# Nanobody mutations against UPF0235 protein A2V69_00575

The target is the bacterial UPF0235 protein A2V69_00575: MKIFVKAKPKARENKIEKIDESNFIVSVKAAPIKGKANEAIIESLAEYFHVGNSDIEIIRGHKSREKIIEINK

The starting nanobody, numbered sequentially along its chain, is: QVQLQESGGGLVQAGGSLRLSCAASGNLSSIYQMGWYRQAPGKERELVAGILRGGEKAYADSVKGRFTISRDNAKNTVYLQMNSLKPEDTAVYYCAVLAFPDSDDAELYPYWGQGTQVTVSS

Folding the sequences together gives this model.
């Protein structure tokens, strides 16, 4: 399953907002430095979808706030 | 703010092709994403294909290699070319546009078409 993520690093709190079936806004406290925000995004999505971190893959946008992510359920 | 006009659905034989079109009008400079979704009877609505304003594309695994999404920025139109159609592709197909409001681009707002039926007979 593929989704689009708009990332918000350095947020006040970690949260996920669902816009529609494939569009999510993911806020993480982690700074966008050395993959820290990307790790936090993966952890948040894994919890939200009840899967393991290895089931979440950033396909595009590793250095961008606009990401395409694969979720293996 | 954004209005969608879908066309191109219908009945087709397995192995056939259809091309869906969706023209967007309104505040077009704020369009973030255009895409196609489908809902088959008894199933949840799923992403078929999406295209970001930067040109990045995503496809559902079930349609990858058979379907092609494209957009014509001059016409603010998104297309779905559906080739090698299967009975499993039978669904109502929805155009969707994700856009920012004019006053503040902090909130993305989803706009949906009314849907068009695609029926693939064996």
């Amino acid at each position: 399953m593929k989704i689009f993520v708009k990332a918000k690093p350095k947020a006040r709190e970690n949260k996920i907002e669902k816009i529609d079936e494939s569009n999510f806004i993911v806020s993480v406290k982690a700074a966008p430095i050395k993959g820290k925000a990307n790790e936090a995004i993966i952890e948040s999505l894994a919890e939200y979808f009840h899967v393991g971190n290895s089931d979440i893959e950033i396909i595009r946008g590793h250095k961008s706030r606009e990401k395409i992510i694969e979720i293996n359920k | 703010q954004v209005q969608l006009q879908e066309s191109g659905g219908g009945l087709v034989q397995a192995g056939g092709s259809l091309r869906l079109s969706c023209a967007a009008s309104g505040n077009l400079s704020s369009i973030y994403q255009m895409g196609w979704y489908r809902q088959a009877p008894g199933k949840e609505r799923e992403l078929v294909a999406g295209i970001l304003r930067g040109g990045e594309k995503a496809y559902a695994d079930s349609v990858k290699g058979r379907f092609t999404i494209s957009r014509d920025n001059a016409k603010n139109t998104v297309y779905l070319q559906m080739n090698s159609l299967k009975p499993e592709d039978t669904a109502v197909y929805y155009c969707a546009v994700l856009a920012f409001p004019d006053s503040d681009d902090a909130e993305l707002y989803p706009y949906w078409g009314q849907g068009t039926q695609v029926t693939v007979s064996s």

All structures and binding changes here are computed predictions, not measurements.

## Step 1: Y32F

Problem: What happens when Y32F removes a hydroxyl group from the binder's CDR1?

Solution: Predicted binding is much weaker, and the starting design remains the parent, the best design so far. Y32 rests against target E66, but the mutant cannot be placed reliably on the target, so the hydroxyl's role is unclear.

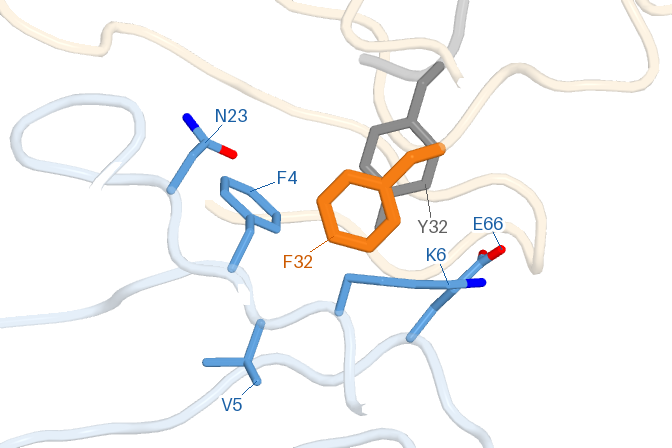
Y32F near target F4, K6 and E66, with the old side chain gray, the new one orange and target residues blue. Here and below, any dashes link polar atoms that lie close in one sampled model; the text follows the consensus of the predictions, so the two can differ.

## Step 2: K57L

Problem: How does K57L, which trades a charge for a hydrophobic group in CDR2, affect the design?

Solution: Predicted affinity falls sharply, so the parent stays. K57 only grazes target I68, too slight a contact to explain the loss, and the mutant's binding position is uncertain.

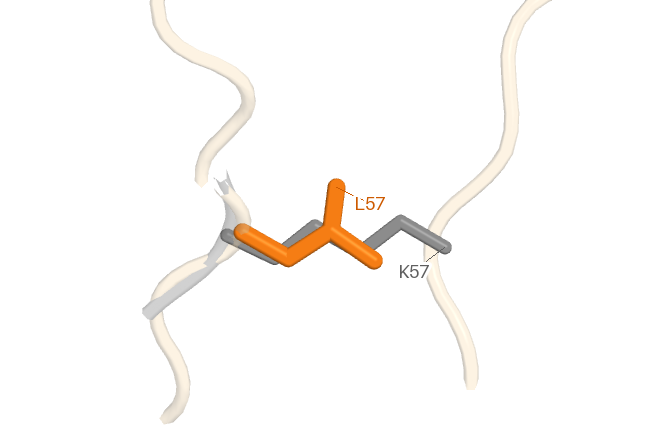
K57L, with the variant superimposed on the parent's pose.

## Step 3: L98V

Problem: What does shortening a CDR3 side chain with L98V do?

Solution: The modelled interaction gets much stronger, and L98V is carried forward. Valine meets target I19 and N23, just as leucine does. Elsewhere, binder Q33, L52 and A58 gain packing against target N23, E66 and K2, respectively, while binder Y37 loses its hydrogen bond to N23 and binder R45 its packing on target E21. The smaller side chain may let the surfaces settle together differently.

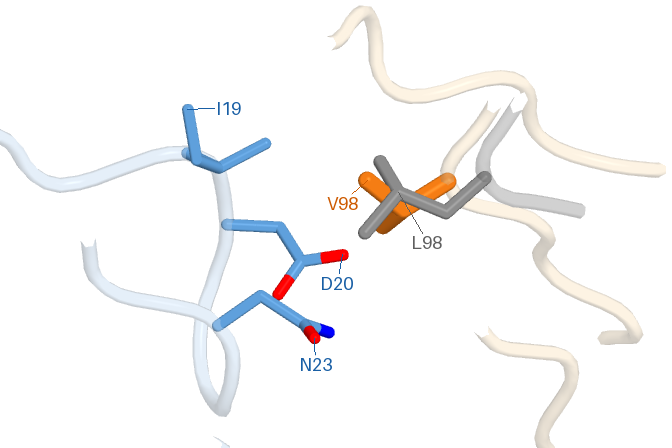
L98V beside target I19, D20 and N23.

## Step 4: P110K

Problem: What follows when P110K puts a flexible, charged residue late in CDR3?

Solution: The mutant is expected to be a far weaker binder and is dropped. P110 lies against target I19, whereas the lysine variant has no dependable pose. Proline plausibly supplies both loop rigidity and a nonpolar partner for isoleucine.

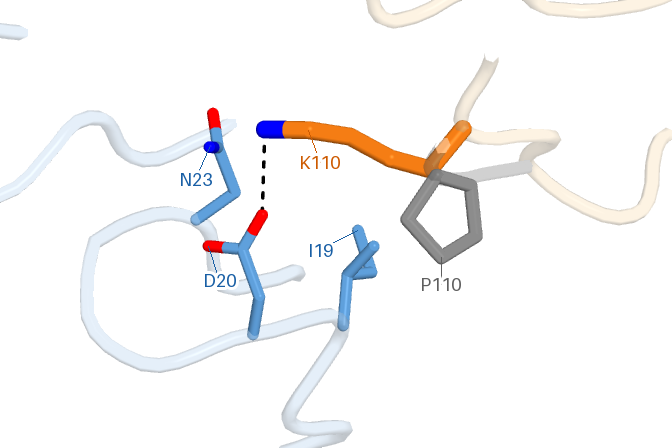
P110K with target I19, D20 and N23.

## Step 5: Y32F/G54N/E56D/A106D

Problem: How does the design respond to Y32F/G54N/E56D/A106D, spread across all three CDRs?

Solution: Predicted affinity rises, and all four mutations enter the parent. F32 keeps tyrosine's contact with target E66 and adds target F4, V5 and K6. D56 packs against target R60, which E56 only brushes. D106 makes a backbone hydrogen bond with target K8, where alanine has no steady partner, and position 54 has none before or after. Binder Y37 also regains its bond to target N23, and binder L108 reaches target I25.

No single mutation can take the credit. Y32F alone does badly in step 1, so its effect may depend on the surrounding sequence.

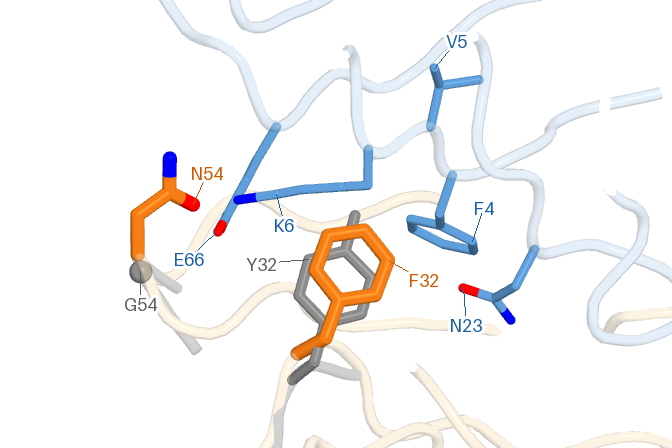
Y32F and G54N, shown with target F4, V5, K6 and E66.

## Step 6: F32W/L52F/R53N/V98L

Problem: What comes of F32W/L52F/R53N/V98L, which enlarges a side chain in each CDR and removes a CDR2 charge?

Solution: Predicted binding is far weaker, and the parent is retained. In the parent, F32 and L52 both lie against target F4 and E66, R53 forms a salt bridge with E66, and V98 meets target I19 and N23. The mutant gives no trustworthy structure. Crowding, loss of the charge pair and reversal of step 3 could each contribute.

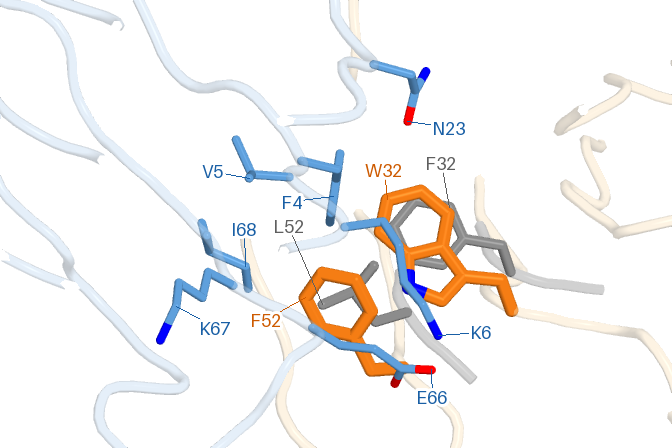
F32W and L52F among target F4, K6, E66 and I68.

## Step 7: K57T

Problem: Does K57T, placing a small polar residue in CDR2, make a difference?

Solution: Predicted affinity is essentially unchanged, so the parent keeps K57. Both side chains merely skim target I68. The positive charge seems dispensable, which suggests that the loss in step 2 has more to do with leucine itself.

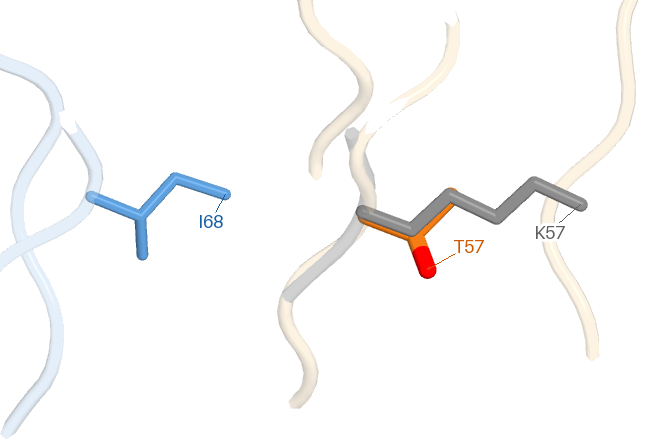
K57T next to target I68.

## Step 8: L52E/L108Y

Problem: What is the effect of L52E/L108Y, replacing leucines in CDR2 and CDR3?

Solution: The modelled interaction gets much weaker, and neither mutation is kept. L52 sits against target F4, E66 and I68, and L108 against target I19 and I25. The mutant's contacts cannot be assigned, but glutamate would bring negative charge close to nonpolar residues and E66, and tyrosine may fit the isoleucines poorly.

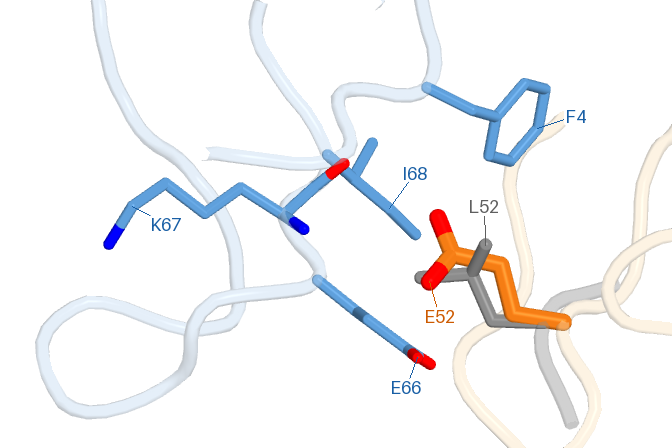
L52E overlaid on the parent's pose, with target F4, E66, K67 and I68.

## Step 9: F32W/Q33L/K57Q/D106Q

Problem: How does F32W/Q33L/K57Q/D106Q fare, altering two CDR1 neighbours and neutralizing charges in CDR2 and CDR3?

Solution: Predicted affinity falls steeply, leaving the parent in place. W32 keeps phenylalanine's partners, reaches target N23 and hydrogen-bonds to target E66. However, L33 retains only target F4, losing glutamine's packing and hydrogen bond with N23, and Q106 loses the backbone bond with target K8. Position 57 still just brushes target I68. Binder Y37 also loses its hydrogen bond to target S22, and binder L47 its packing there. These losses may outweigh tryptophan's added contacts.

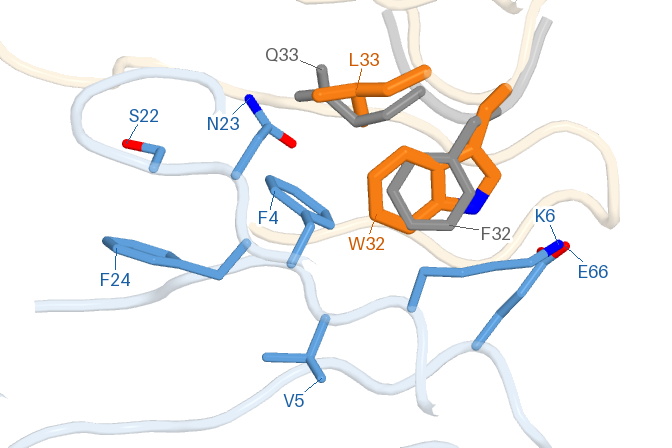
F32W and Q33L with target F4, S22, N23 and E66.

## Step 10: G50N/D56E/D106R/L108A

Problem: Where does G50N/D56E/D106R/L108A, in CDR2 and CDR3, take the design?

Solution: This variant is expected to be a much weaker binder and is set aside. In the parent, G50 grazes target F4, D56 meets target R60, D106 bonds with target K8, and L108 covers target I19 and I25. No reliable arrangement emerges for the mutant. Arginine might repel K8, and alanine offers the isoleucines little surface.

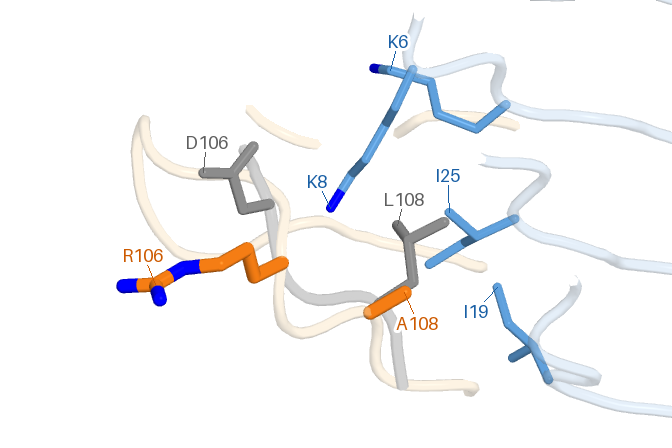
L108A and D106R near target K6, K8, I19 and I25.

## Step 11: Q33D/D56G

Problem: What if Q33D/D56G adds an aspartate to CDR1 and removes one from CDR2?

Solution: Predicted binding becomes far weaker, so the parent stands. Q33 touches target F4 and hydrogen-bonds to target N23, while D56 leans on target R60. The new contacts are uncertain, but a short, charged residue may suit F4 poorly, and glycine has no side chain to offer R60.

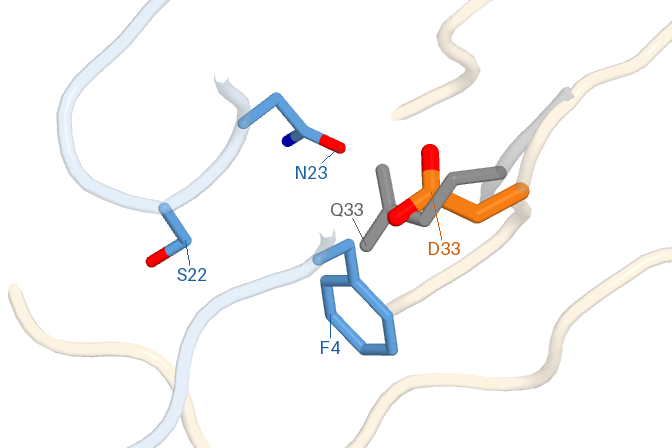
Q33D beside target F4, S22 and N23.

## Step 12: A58W

Problem: What results when A58W introduces a large aromatic group into CDR2?

Solution: There is a large fall in predicted affinity, and alanine stays. A58 fits against target K2, F4 and I68, whereas W58 loses F4. Binder L52 gains target K67, but framework Y37 and L47 lose packing on target S22, and Y37 its bond to target N23. The added bulk appears to shift the binder.

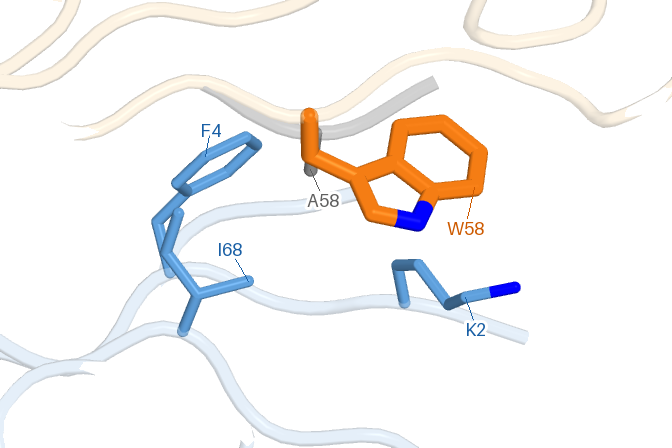
A58W with target K2, F4 and I68.

## Step 13: Q33N

Problem: How does Q33N, shortening a CDR1 amide side chain by one carbon, compare with the parent?

Solution: The modelled interaction gets weaker, and glutamine is retained. N33 still touches target F4 and hydrogen-bonds to target N23, but no longer packs against N23. Binder L47 and V98 also lose contact with target S22 and I19, respectively. Glutamine's length seems to matter alongside its amide.

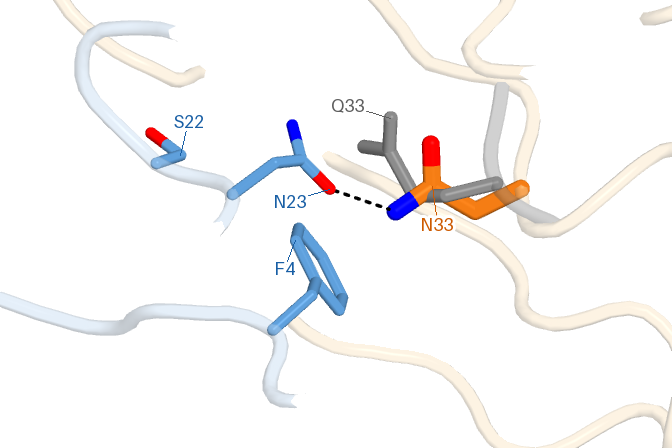
Q33N near target F4, S22 and N23.

## Step 14: K57T/P101V

Problem: What does K57T/P101V do, pairing the CDR2 threonine with the replacement of a CDR3 proline?

Solution: Predicted binding is stronger, and both mutations join the parent. Position 57 still skims target I68, and neither proline nor valine at 101 touches the target consistently. Since K57T alone is neutral on the same parent, the gain points to P101V, alone or together with T57. The contacts do not explain it, though a change in loop flexibility is possible.

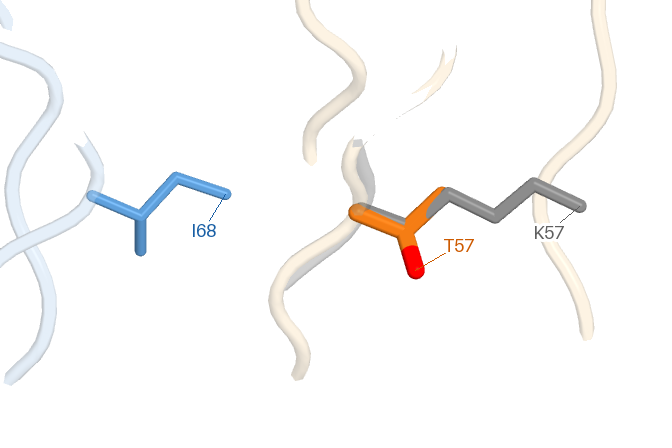
K57T alongside target I68.

## Step 15: F32D/L52M/D106T/L108A

Problem: What is the outcome of F32D/L52M/D106T/L108A, which alters every CDR?

Solution: Predicted affinity drops greatly, and the parent is unchanged. D32 forms a salt bridge with target K6, but gives up phenylalanine's broad packing and sits near the like charge of target E66. M52 keeps leucine's partners. T106 loses target K8, while A108 loses target I25 and scarcely reaches I19. The new salt bridge apparently cannot offset the combined losses.

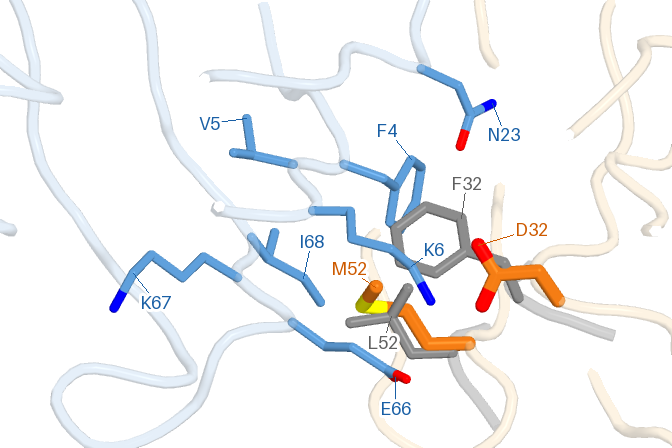
L52M and F32D among target F4, K6, E66 and I68.

## Step 16: F32A/L52Q/V98G/P110E

Problem: How does F32A/L52Q/V98G/P110E perform, making four CDR residues smaller or more polar?

Solution: The modelled interaction is far weaker, and the mutations are discarded. In the parent, F32 and L52 share target F4 and E66, V98 meets target N23, and P110 meets target I19. The mutant's placement is unresolved, and lost nonpolar packing is a plausible cause of the decline.

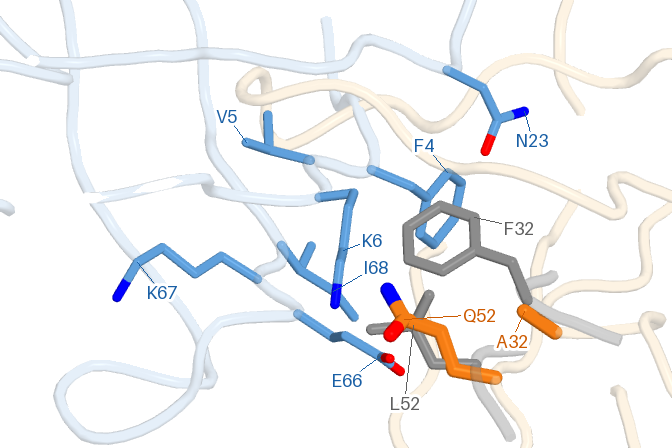
F32A and L52Q superimposed on the parent's pose, with target F4, K6, E66 and I68.

## The resulting design

The best design carries Y32F/G54N/E56D/K57T/L98V/P101V/A106D. Its interface is modelled with confidence, and it is expected to be a much stronger binder than the start.

Its sequence is: QVQLQESGGGLVQAGGSLRLSCAASGNLSSIFQMGWYRQAPGKERELVAGILRNGDTAYADSVKGRFTISRDNAKNTVYLQMNSLKPEDTAVYYCAVVAFVDSDDDELYPYWGQGTQVTVSS

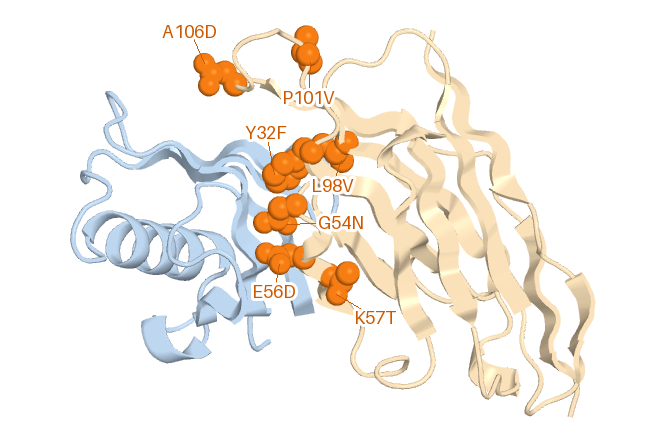
The final complex, with the target pale blue, the binder pale orange and side chains that differ from the start as orange spheres.

## What does this target want from a binder?

The predictions favor nonpolar packing around target F4 and I68: a phenylalanine at binder position 32, favored only alongside other mutations, a leucine at 52 and a small alanine at 58. At target N23 they favor the reach of binder Q33 and a compact V98. Binder L108 and P110 supply nonpolar surface for target I19, with L108 also covering I25.

Polar contacts complete the modelled interface. Binder R45, R53 and D61 form salt bridges with target E21, E66 and K2, respectively, binder Y37 and D106 hydrogen-bond with target S22 and K8, and binder D56 rests on target R60. None of these binder positions is tested alone. Valine at 101 is favored in the presence of T57, despite having no steady contact.

The predictions argue against tryptophan at 58, lysine at 110, leucine at 57 and asparagine at 33. Less directly, they disfavor combinations that put acidic residues at 32, 33 or 52, or trim L108 to alanine.